How does a protein grip a surface where aromatic rings and prolines lie among charged side chains and exposed backbone? It has to cover the greasy parts while giving polar groups a substitute for the water they lose. That is the problem posed by this site on the divalent-cation tolerance protein CutA, from unclassified Methanomassiliicoccales.

The target sequence is: MYCSVLVTAPDLRTARDIGRTMVERGLAACVNIWEVSSIYRWKGEVHEGPEAAMLFKVPREGFDALRSAILEVHPYEVPCIVGYAITAGHPPYLDWISESAPPSGGEAQKPRRTGNDLIGR

The starting binder, a nanobody, is: QVQLVESGGGLVQAGGSLRLSCAVSGRLSKKSATGWFRQAPGKEREFVATIFWIGGSTLYADSVKGRFTISRDTAKNMVFLQMNSLKIEDTALYYCAVAGAIYGPGVYIEGMYDYWGQGTQVTVSS

Numbering runs sequentially along each chain and follows no antibody scheme; CDR1, CDR2 and CDR3 are the nanobody's binding loops. Nothing here is measured: every structure and outcome is predicted. Each round mutates the working design, the best so far, and only mutations from an improved variant carry forward.

## Round 1

The binder's Gly55 in CDR2 has no steady partner, while its Pro105 in CDR3 rests against target Tyr40 and Glu51. Does G55F with P105G confer improved recognition?

No, predicted recognition is essentially unaffected. Phe55 meets target Val73, and the backbones of Gly105 and Gly104 hydrogen-bond to target Tyr40 and Tyr76, respectively. These gains may offset losing the proline ring.

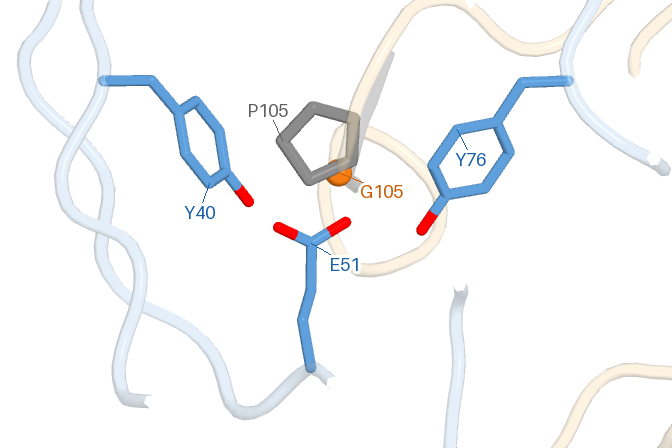
P105G, with the old residue gray, the new orange, and target Tyr40, Glu51 and Tyr76 blue. Dashes in these pictures mark polar contacts in a single prediction; only those that persist from model to model count as bonds in the text.

## Round 2

Neither Gly56 in CDR2 nor Gly100 in CDR3 steadily touches the target. Does the G56D, G100L variant gain or lose affinity?

Neither; computed affinity is conserved. Asp56 hydrogen-bonds to target Arg13, but through its backbone, and Leu100 finds no partner. Although neighboring CDR2 residues gain contacts, the new side chains apparently add little.

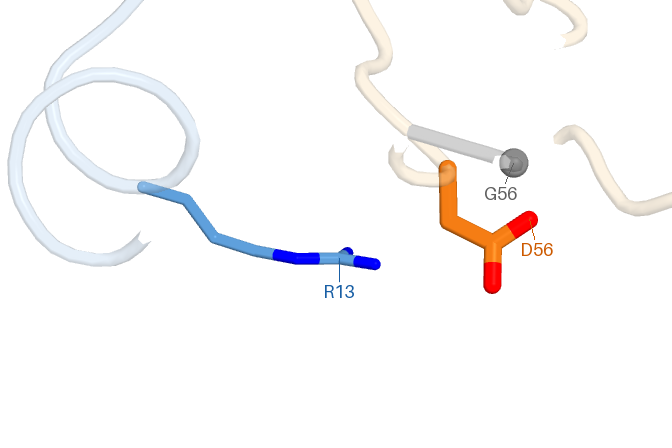
G56D beside target Arg13.

## Round 3

G55F again replaces the unengaged glycine, and I109P alters a CDR3 residue lying against target Tyr40 and His47. Where does this variant stand?

Level with the working design in predicted binding. Phe55 reaches target Asp17, Ile18 and Val73, while Pro109 keeps only target His47. One loop's gain may cancel the other's loss.

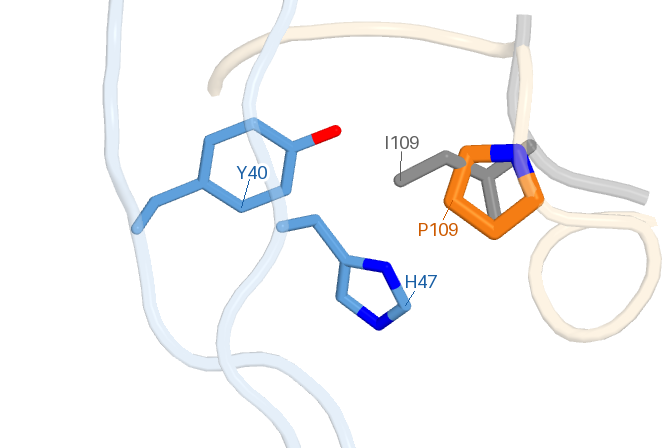
I109P with target Tyr40 and His47.

## Round 4

The binder's Ser57 grazes target Arg13 and Thr14, its Leu59 covers target Pro10 and Asp11, and its Pro105 meets target Tyr40 and Glu51. Do S57L, L59W and P105K help or hurt?

They hurt predicted binding, and no reliable bound arrangement emerges. The larger side chains may crowd the site, but none can be singled out.

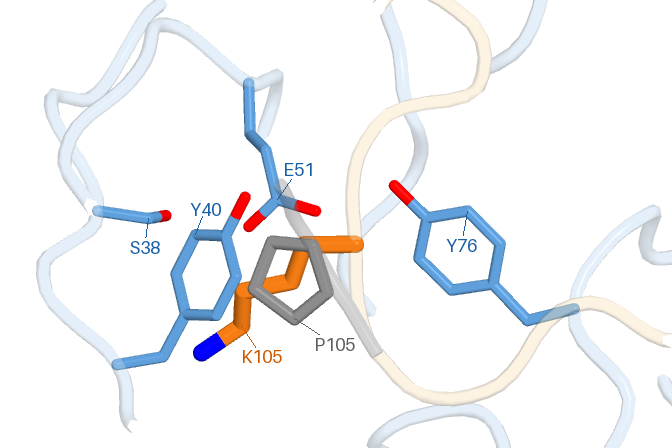
P105K with target Ser38, Tyr40, Glu51 and Tyr76.

## Round 5

In CDR2, Ile54 skims target Glu72 through Pro75. In CDR3, Tyr108 contacts target Pro50, and Ile109 target Tyr40 and His47. Do I54H, Y108I and I109Y give better affinity?

No, poorer affinity is predicted. The variant cannot be placed with confidence, so contacts offer no explanation.

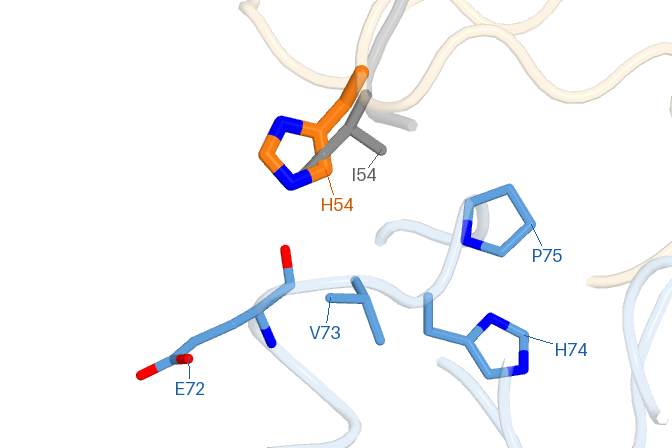
I54H, laid onto the earlier design's pose, beside target Glu72 through Pro75.

## Round 6

The binder's Phe52 in CDR2 lies against target Pro10 and Pro75, and its Ile109 against target Tyr40 and His47. Do F52M and I109L improve binding?

Yes, by prediction, and both join the working design. Met52 keeps both prolines, Leu109 retains target His47, and binder Tyr103 trades packing against target Val78 for a hydrogen bond between their backbones. Some packing disappears elsewhere too, so the benefit may come from a subtle reseating of the loops.

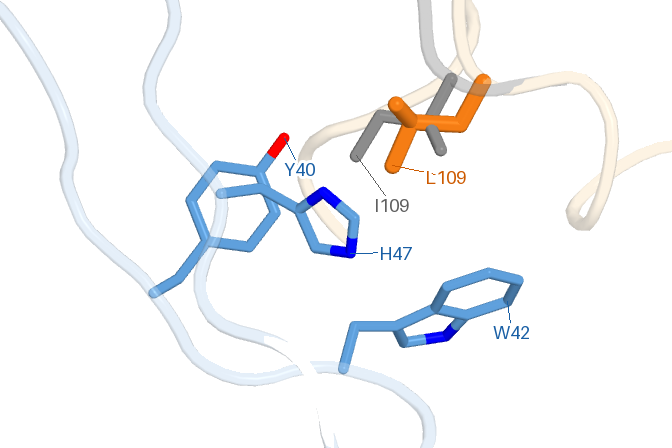
I109L with target Tyr40, Trp42 and His47.

## Round 7

In CDR1, Ser29 hydrogen-bonds to target Glu77. In CDR3, Gly104 brushes target Tyr76, and Met112 leans on target Trp42. Do S29R, G104W and M112L confer improved recognition?

No, predicted recognition worsens sharply, leaving no trustworthy pose. Tryptophan may not fit where glycine sits, although the other mutations could contribute.

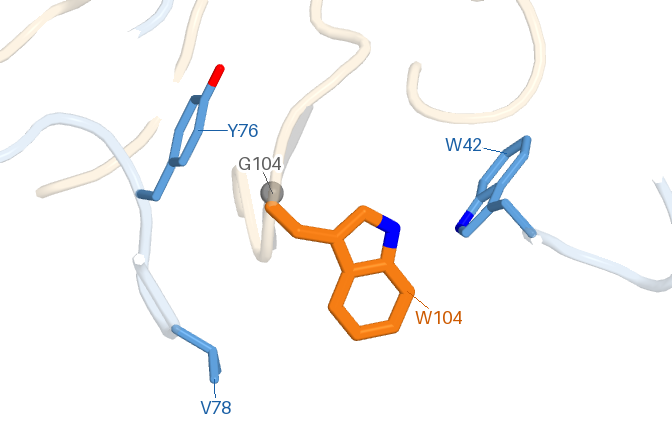
G104W with target Trp42, Tyr76 and Val78.

## Round 8

The binder's Gly106 lightly touches target Tyr40, and the backbone of its Gly111 hydrogen-bonds to target Lys43. Does the G106A, G111D variant gain or lose affinity?

Neither; modelled affinity holds about steady. Ala106 adds packing and a backbone hydrogen bond to target Tyr40, and Asp111 preserves the bond to target Lys43. Binder Tyr108 loses its own bond to that tyrosine, suggesting an even trade.

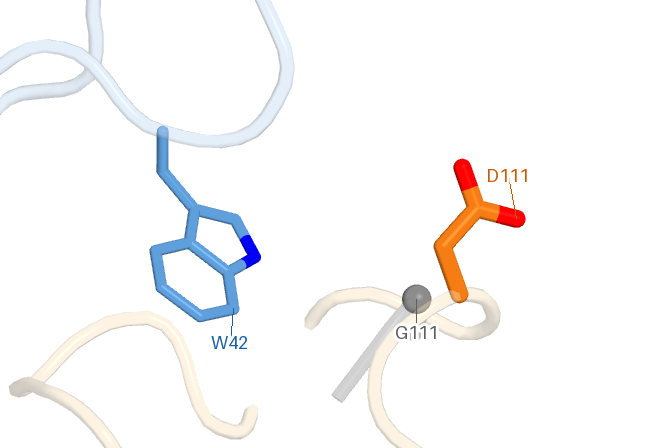
G111D near target Trp42.

## Round 9

Lys31 in CDR1 hydrogen-bonds to the backbone of target Leu71, His74 and Tyr76. In CDR3, Ile102 contacts target Tyr76 and Glu77, and Leu109 target His47. Where do K31R, I102V and L109S leave the binder?

Behind the working design in predicted binding. Arg31 and Val102 preserve the main contacts, and Ser109 adds a hydrogen bond to target His47, yet binder Tyr103 and Tyr108 lose hydrogen bonds. Smaller side chains may support CDR3 less well.

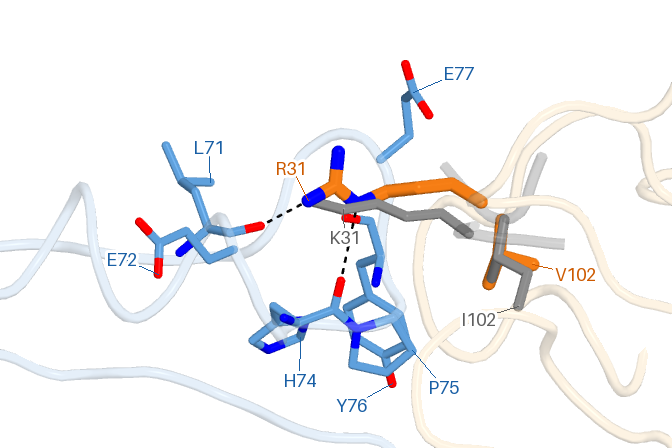
K31R and I102V with target Leu71, His74, Tyr76 and Glu77.

## Round 10

The binder's Met52 touches target Pro10 and Pro75, its Ser57 hydrogen-bonds to target Thr14, and its Leu109 meets target His47. Do M52F, S57N and L109I give better affinity?

No, expected affinity is about equal. Those contacts all persist, and Ile109 also reaches target Trp42. Undoing round 6 thus costs little alongside Asn57, which suggests that positions 52 and 109 accept more than one hydrophobic shape.

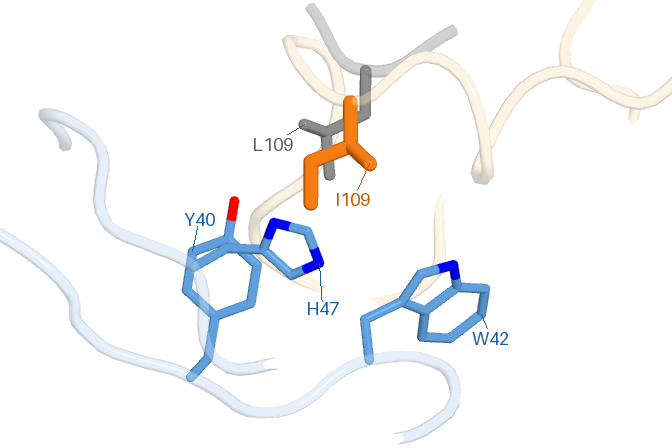
L109I with target Tyr40, Trp42 and His47.

## Round 11

Within CDR3, Ala101 rests on target Glu77, Gly104 grazes target Tyr76, and Tyr108 hydrogen-bonds to target Tyr40 and the Glu48 backbone. Do A101K, G104Y and Y108L help or hurt?

They hurt, according to the prediction. Tyr104 reaches target Trp42, but Leu108 disengages, and Lys101 hardly meets target Glu77 despite their opposite charges. The lost interactions probably outweigh the new aromatic contact.

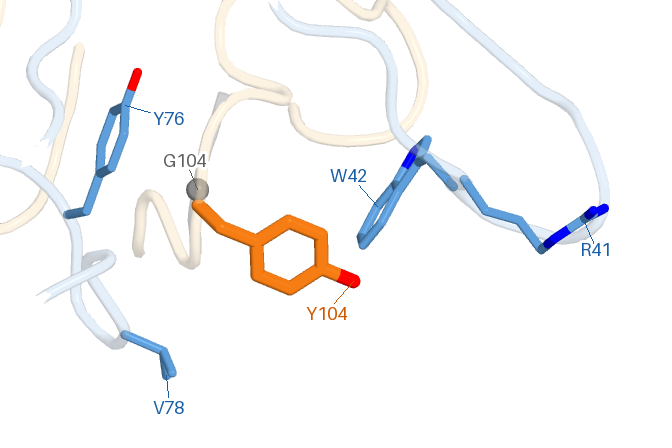
G104Y with target Arg41, Trp42, Tyr76 and Val78.

## Round 12

The binder's Lys30 in CDR1 lacks a steady partner, its Ser57 bonds to target Thr14, and its Gly106 skims target Tyr40. Do K30R, S57T and G106A improve binding?

Yes, predicted binding improves greatly, and all three carry forward. Arg30 hydrogen-bonds to the backbone of target Glu72, and Ala106 settles against target Trp42. Thr57 keeps serine's bond while also touching target Pro10, as suits a residue with both a hydroxyl and a methyl. G106A brings no net gain alongside G111D in round 8, hinting that the other two matter, though neither is isolated.

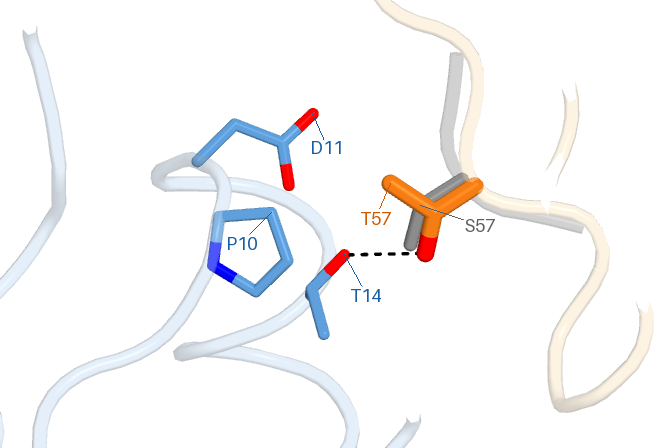
S57T with target Pro10, Asp11 and Thr14.

## Round 13

The binder's Arg30 bonds to target Glu72, its Leu59 covers target Pro10 and Asp11, and its Tyr103 nestles against target Trp42, Glu77 and Val78. Do R30N, L59D and Y103F confer improved recognition?

No, computed recognition is far worse. Phe103 keeps tyrosine's partners, but Asn30 and Asp59 lose theirs. Asparagine is probably too short, and aspartate seems ill suited to a proline beside another acid.

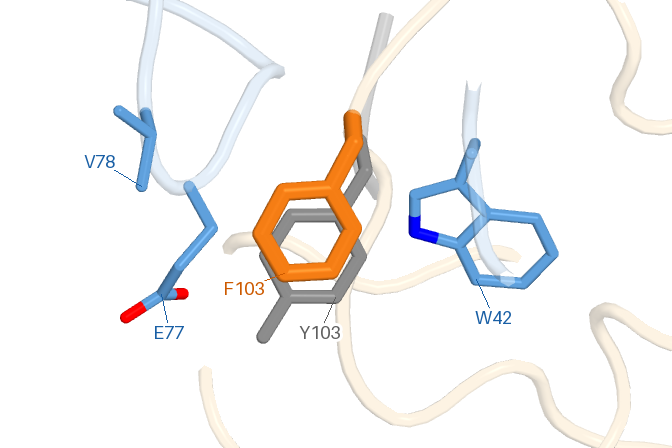
Y103F with target Trp42, Glu77 and Val78.

## Round 14

Besides Arg30's bond to target Glu72, the binder has Thr57 engaging target Pro10 and Thr14, and Thr58 brushing target Asp11. Does the R30Q, T57I, T58R variant gain or lose affinity?

It loses a great deal of predicted affinity. Gln30 finds no partner, Ile57 touches target Thr14 and Pro75 without hydrogen bonding, and Arg58 remains peripheral. The missing hydrogen bonds are a plausible cause.

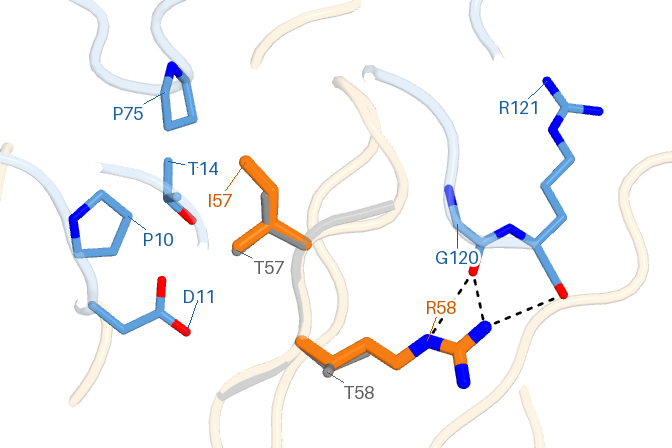
T57I and T58R, with the old binder laid onto the new pose, near target Pro10, Asp11, Thr14 and Pro75.

## Round 15

The binder's Lys31 bonds to the target backbone at Leu71, His74 and Tyr76, its Pro105 engages target Tyr40 and Glu51, and its Tyr108 meets target Pro50. Where does the K31M, P105G, Y108S variant stand?

Far behind the working design in the prediction, with no dependable pose. Methionine cannot donate lysine's side-chain hydrogen bonds, a likely cost given that P105G is tolerated in round 1, but Y108S may share the blame.

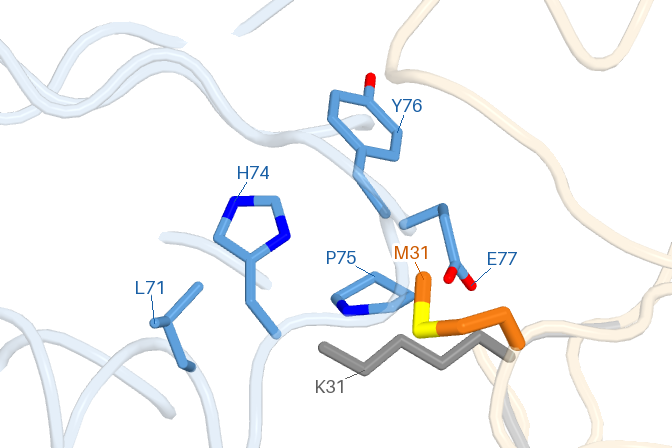
K31M, laid onto the earlier design's pose, with target Leu71 and His74 through Glu77.

## Round 16

The binder's Ser29 and Thr58 only graze target Glu77 and Asp11, respectively, while its Gly111 backbone bonds to target Lys43. Do S29P, T58E and G111D help or hurt?

They help predicted binding and enter the working design. Pro29 makes no steady contact, Glu58 stays marginal, and Asp111 keeps its bond while also lying against target Lys43. Charge attraction or a stiffer CDR1 may contribute, but G111D is also part of the neutral round 8, so the credit is uncertain.

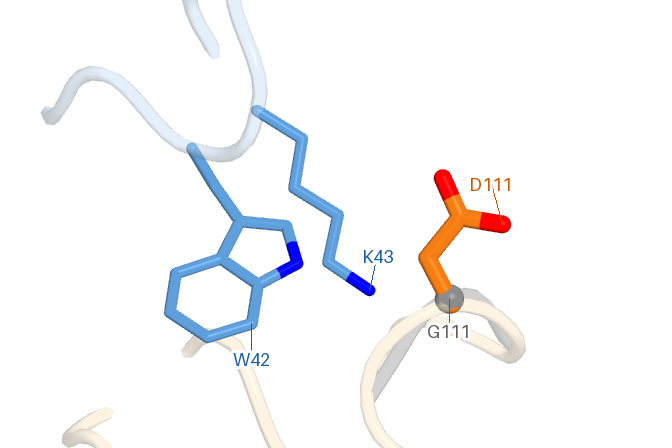
G111D with target Trp42 and Lys43.

## Round 17

The binder's Thr57 engages target Pro10 and Thr14, its Gly104 skims target Glu51 and Tyr76, and its Pro105 sits against target Tyr40 and Glu51. Do T57S, G104M and P105Y give better affinity?

No, much poorer affinity is expected. Ser57 loses target Pro10, Met104 reaches target Val78, and Tyr105 touches target Tyr40 without proline's backbone bond. Binder Asp111 also releases target Lys43, suggesting that the added bulk displaces CDR3.

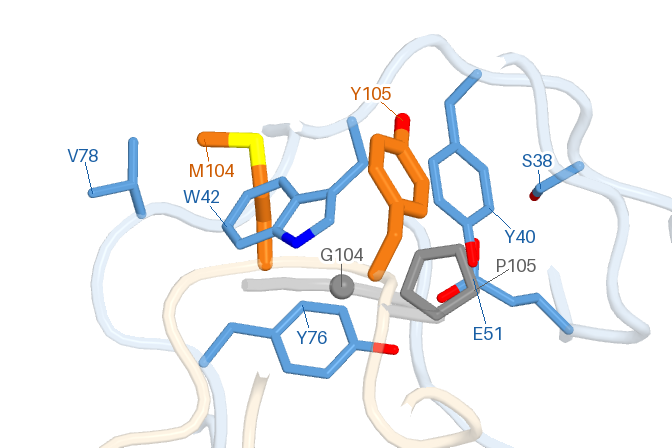
P105Y and G104M with target Tyr40, Trp42, Glu51, Tyr76 and Val78.

## Round 18

The binder's Leu59 covers target Pro10 and Asp11, and its Pro105 fits against target Tyr40 and Glu51. Do L59F and P105A improve binding?

No, they make predicted binding far worse. Both replacements make only glancing contact, and binder Ala106 and Tyr108 slip off target Trp42 and Pro50. Shape appears to matter beyond hydrophobicity, though either mutation could dominate.

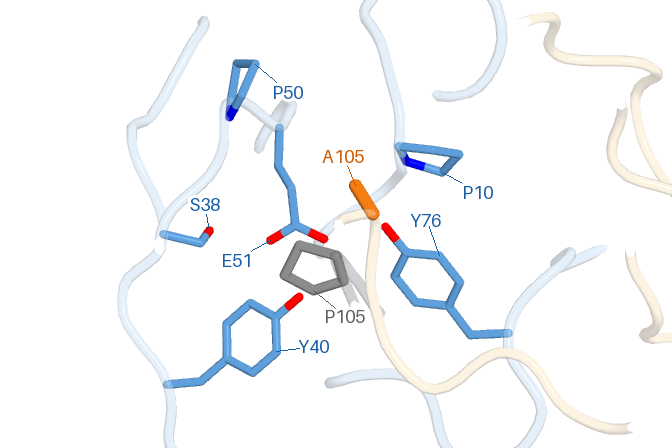
P105A with target Tyr40, Pro50, Glu51 and Tyr76.

## What the target wants

The best design comes from round 16 and combines S29P, K30R, F52M, S57T, T58E, G106A, I109L and G111D. It is predicted to bind far better than the start, with a confidently modelled interface.

Its sequence is: QVQLVESGGGLVQAGGSLRLSCAVSGRLPRKSATGWFRQAPGKEREFVATIMWIGGTELYADSVKGRFTISRDTAKNMVFLQMNSLKIEDTALYYCAVAGAIYGPAVYLEDMYDYWGQGTQVTVSS

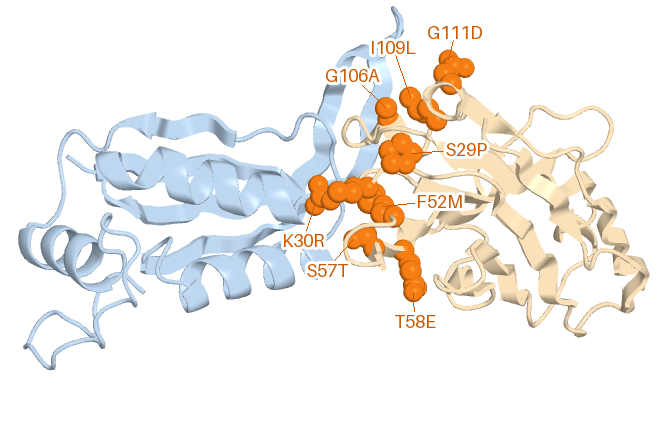
The final complex, with the target pale blue, the binder pale orange, and side chains that differ from the start as orange spheres.

Because mutations come in groups, preferences at single positions are inferences. In CDR1, the predictions favor long, positively charged hydrogen-bond donors, Arg30 and Lys31, facing the target backbone between Leu71 and Tyr76. In CDR2, they favor a hydrophobic residue at 52 spanning target Pro10 and Pro75, Thr57 to combine packing with a bond to target Thr14, and Leu59 over target Pro10 and Asp11.

In CDR3, they favor Ile102 pairing its backbone with that of target Glu77, an aromatic ring at 103, and a compact Gly104, Pro105, Ala106 stretch. Binder Tyr108, Leu109 and Met112 cover the target's Pro50, Tyr40, His47 and Trp42, while binder Asp111 sits beside target Lys43.

Extra contacts from positions 55 and 56 bring no evident gain. The predictions argue against bulk at 104 or 105, shorter neutral residues at 30, acidic or aromatic residues at 59, replacing Tyr108, and removing the hydrogen-bonding groups at 31 or 57.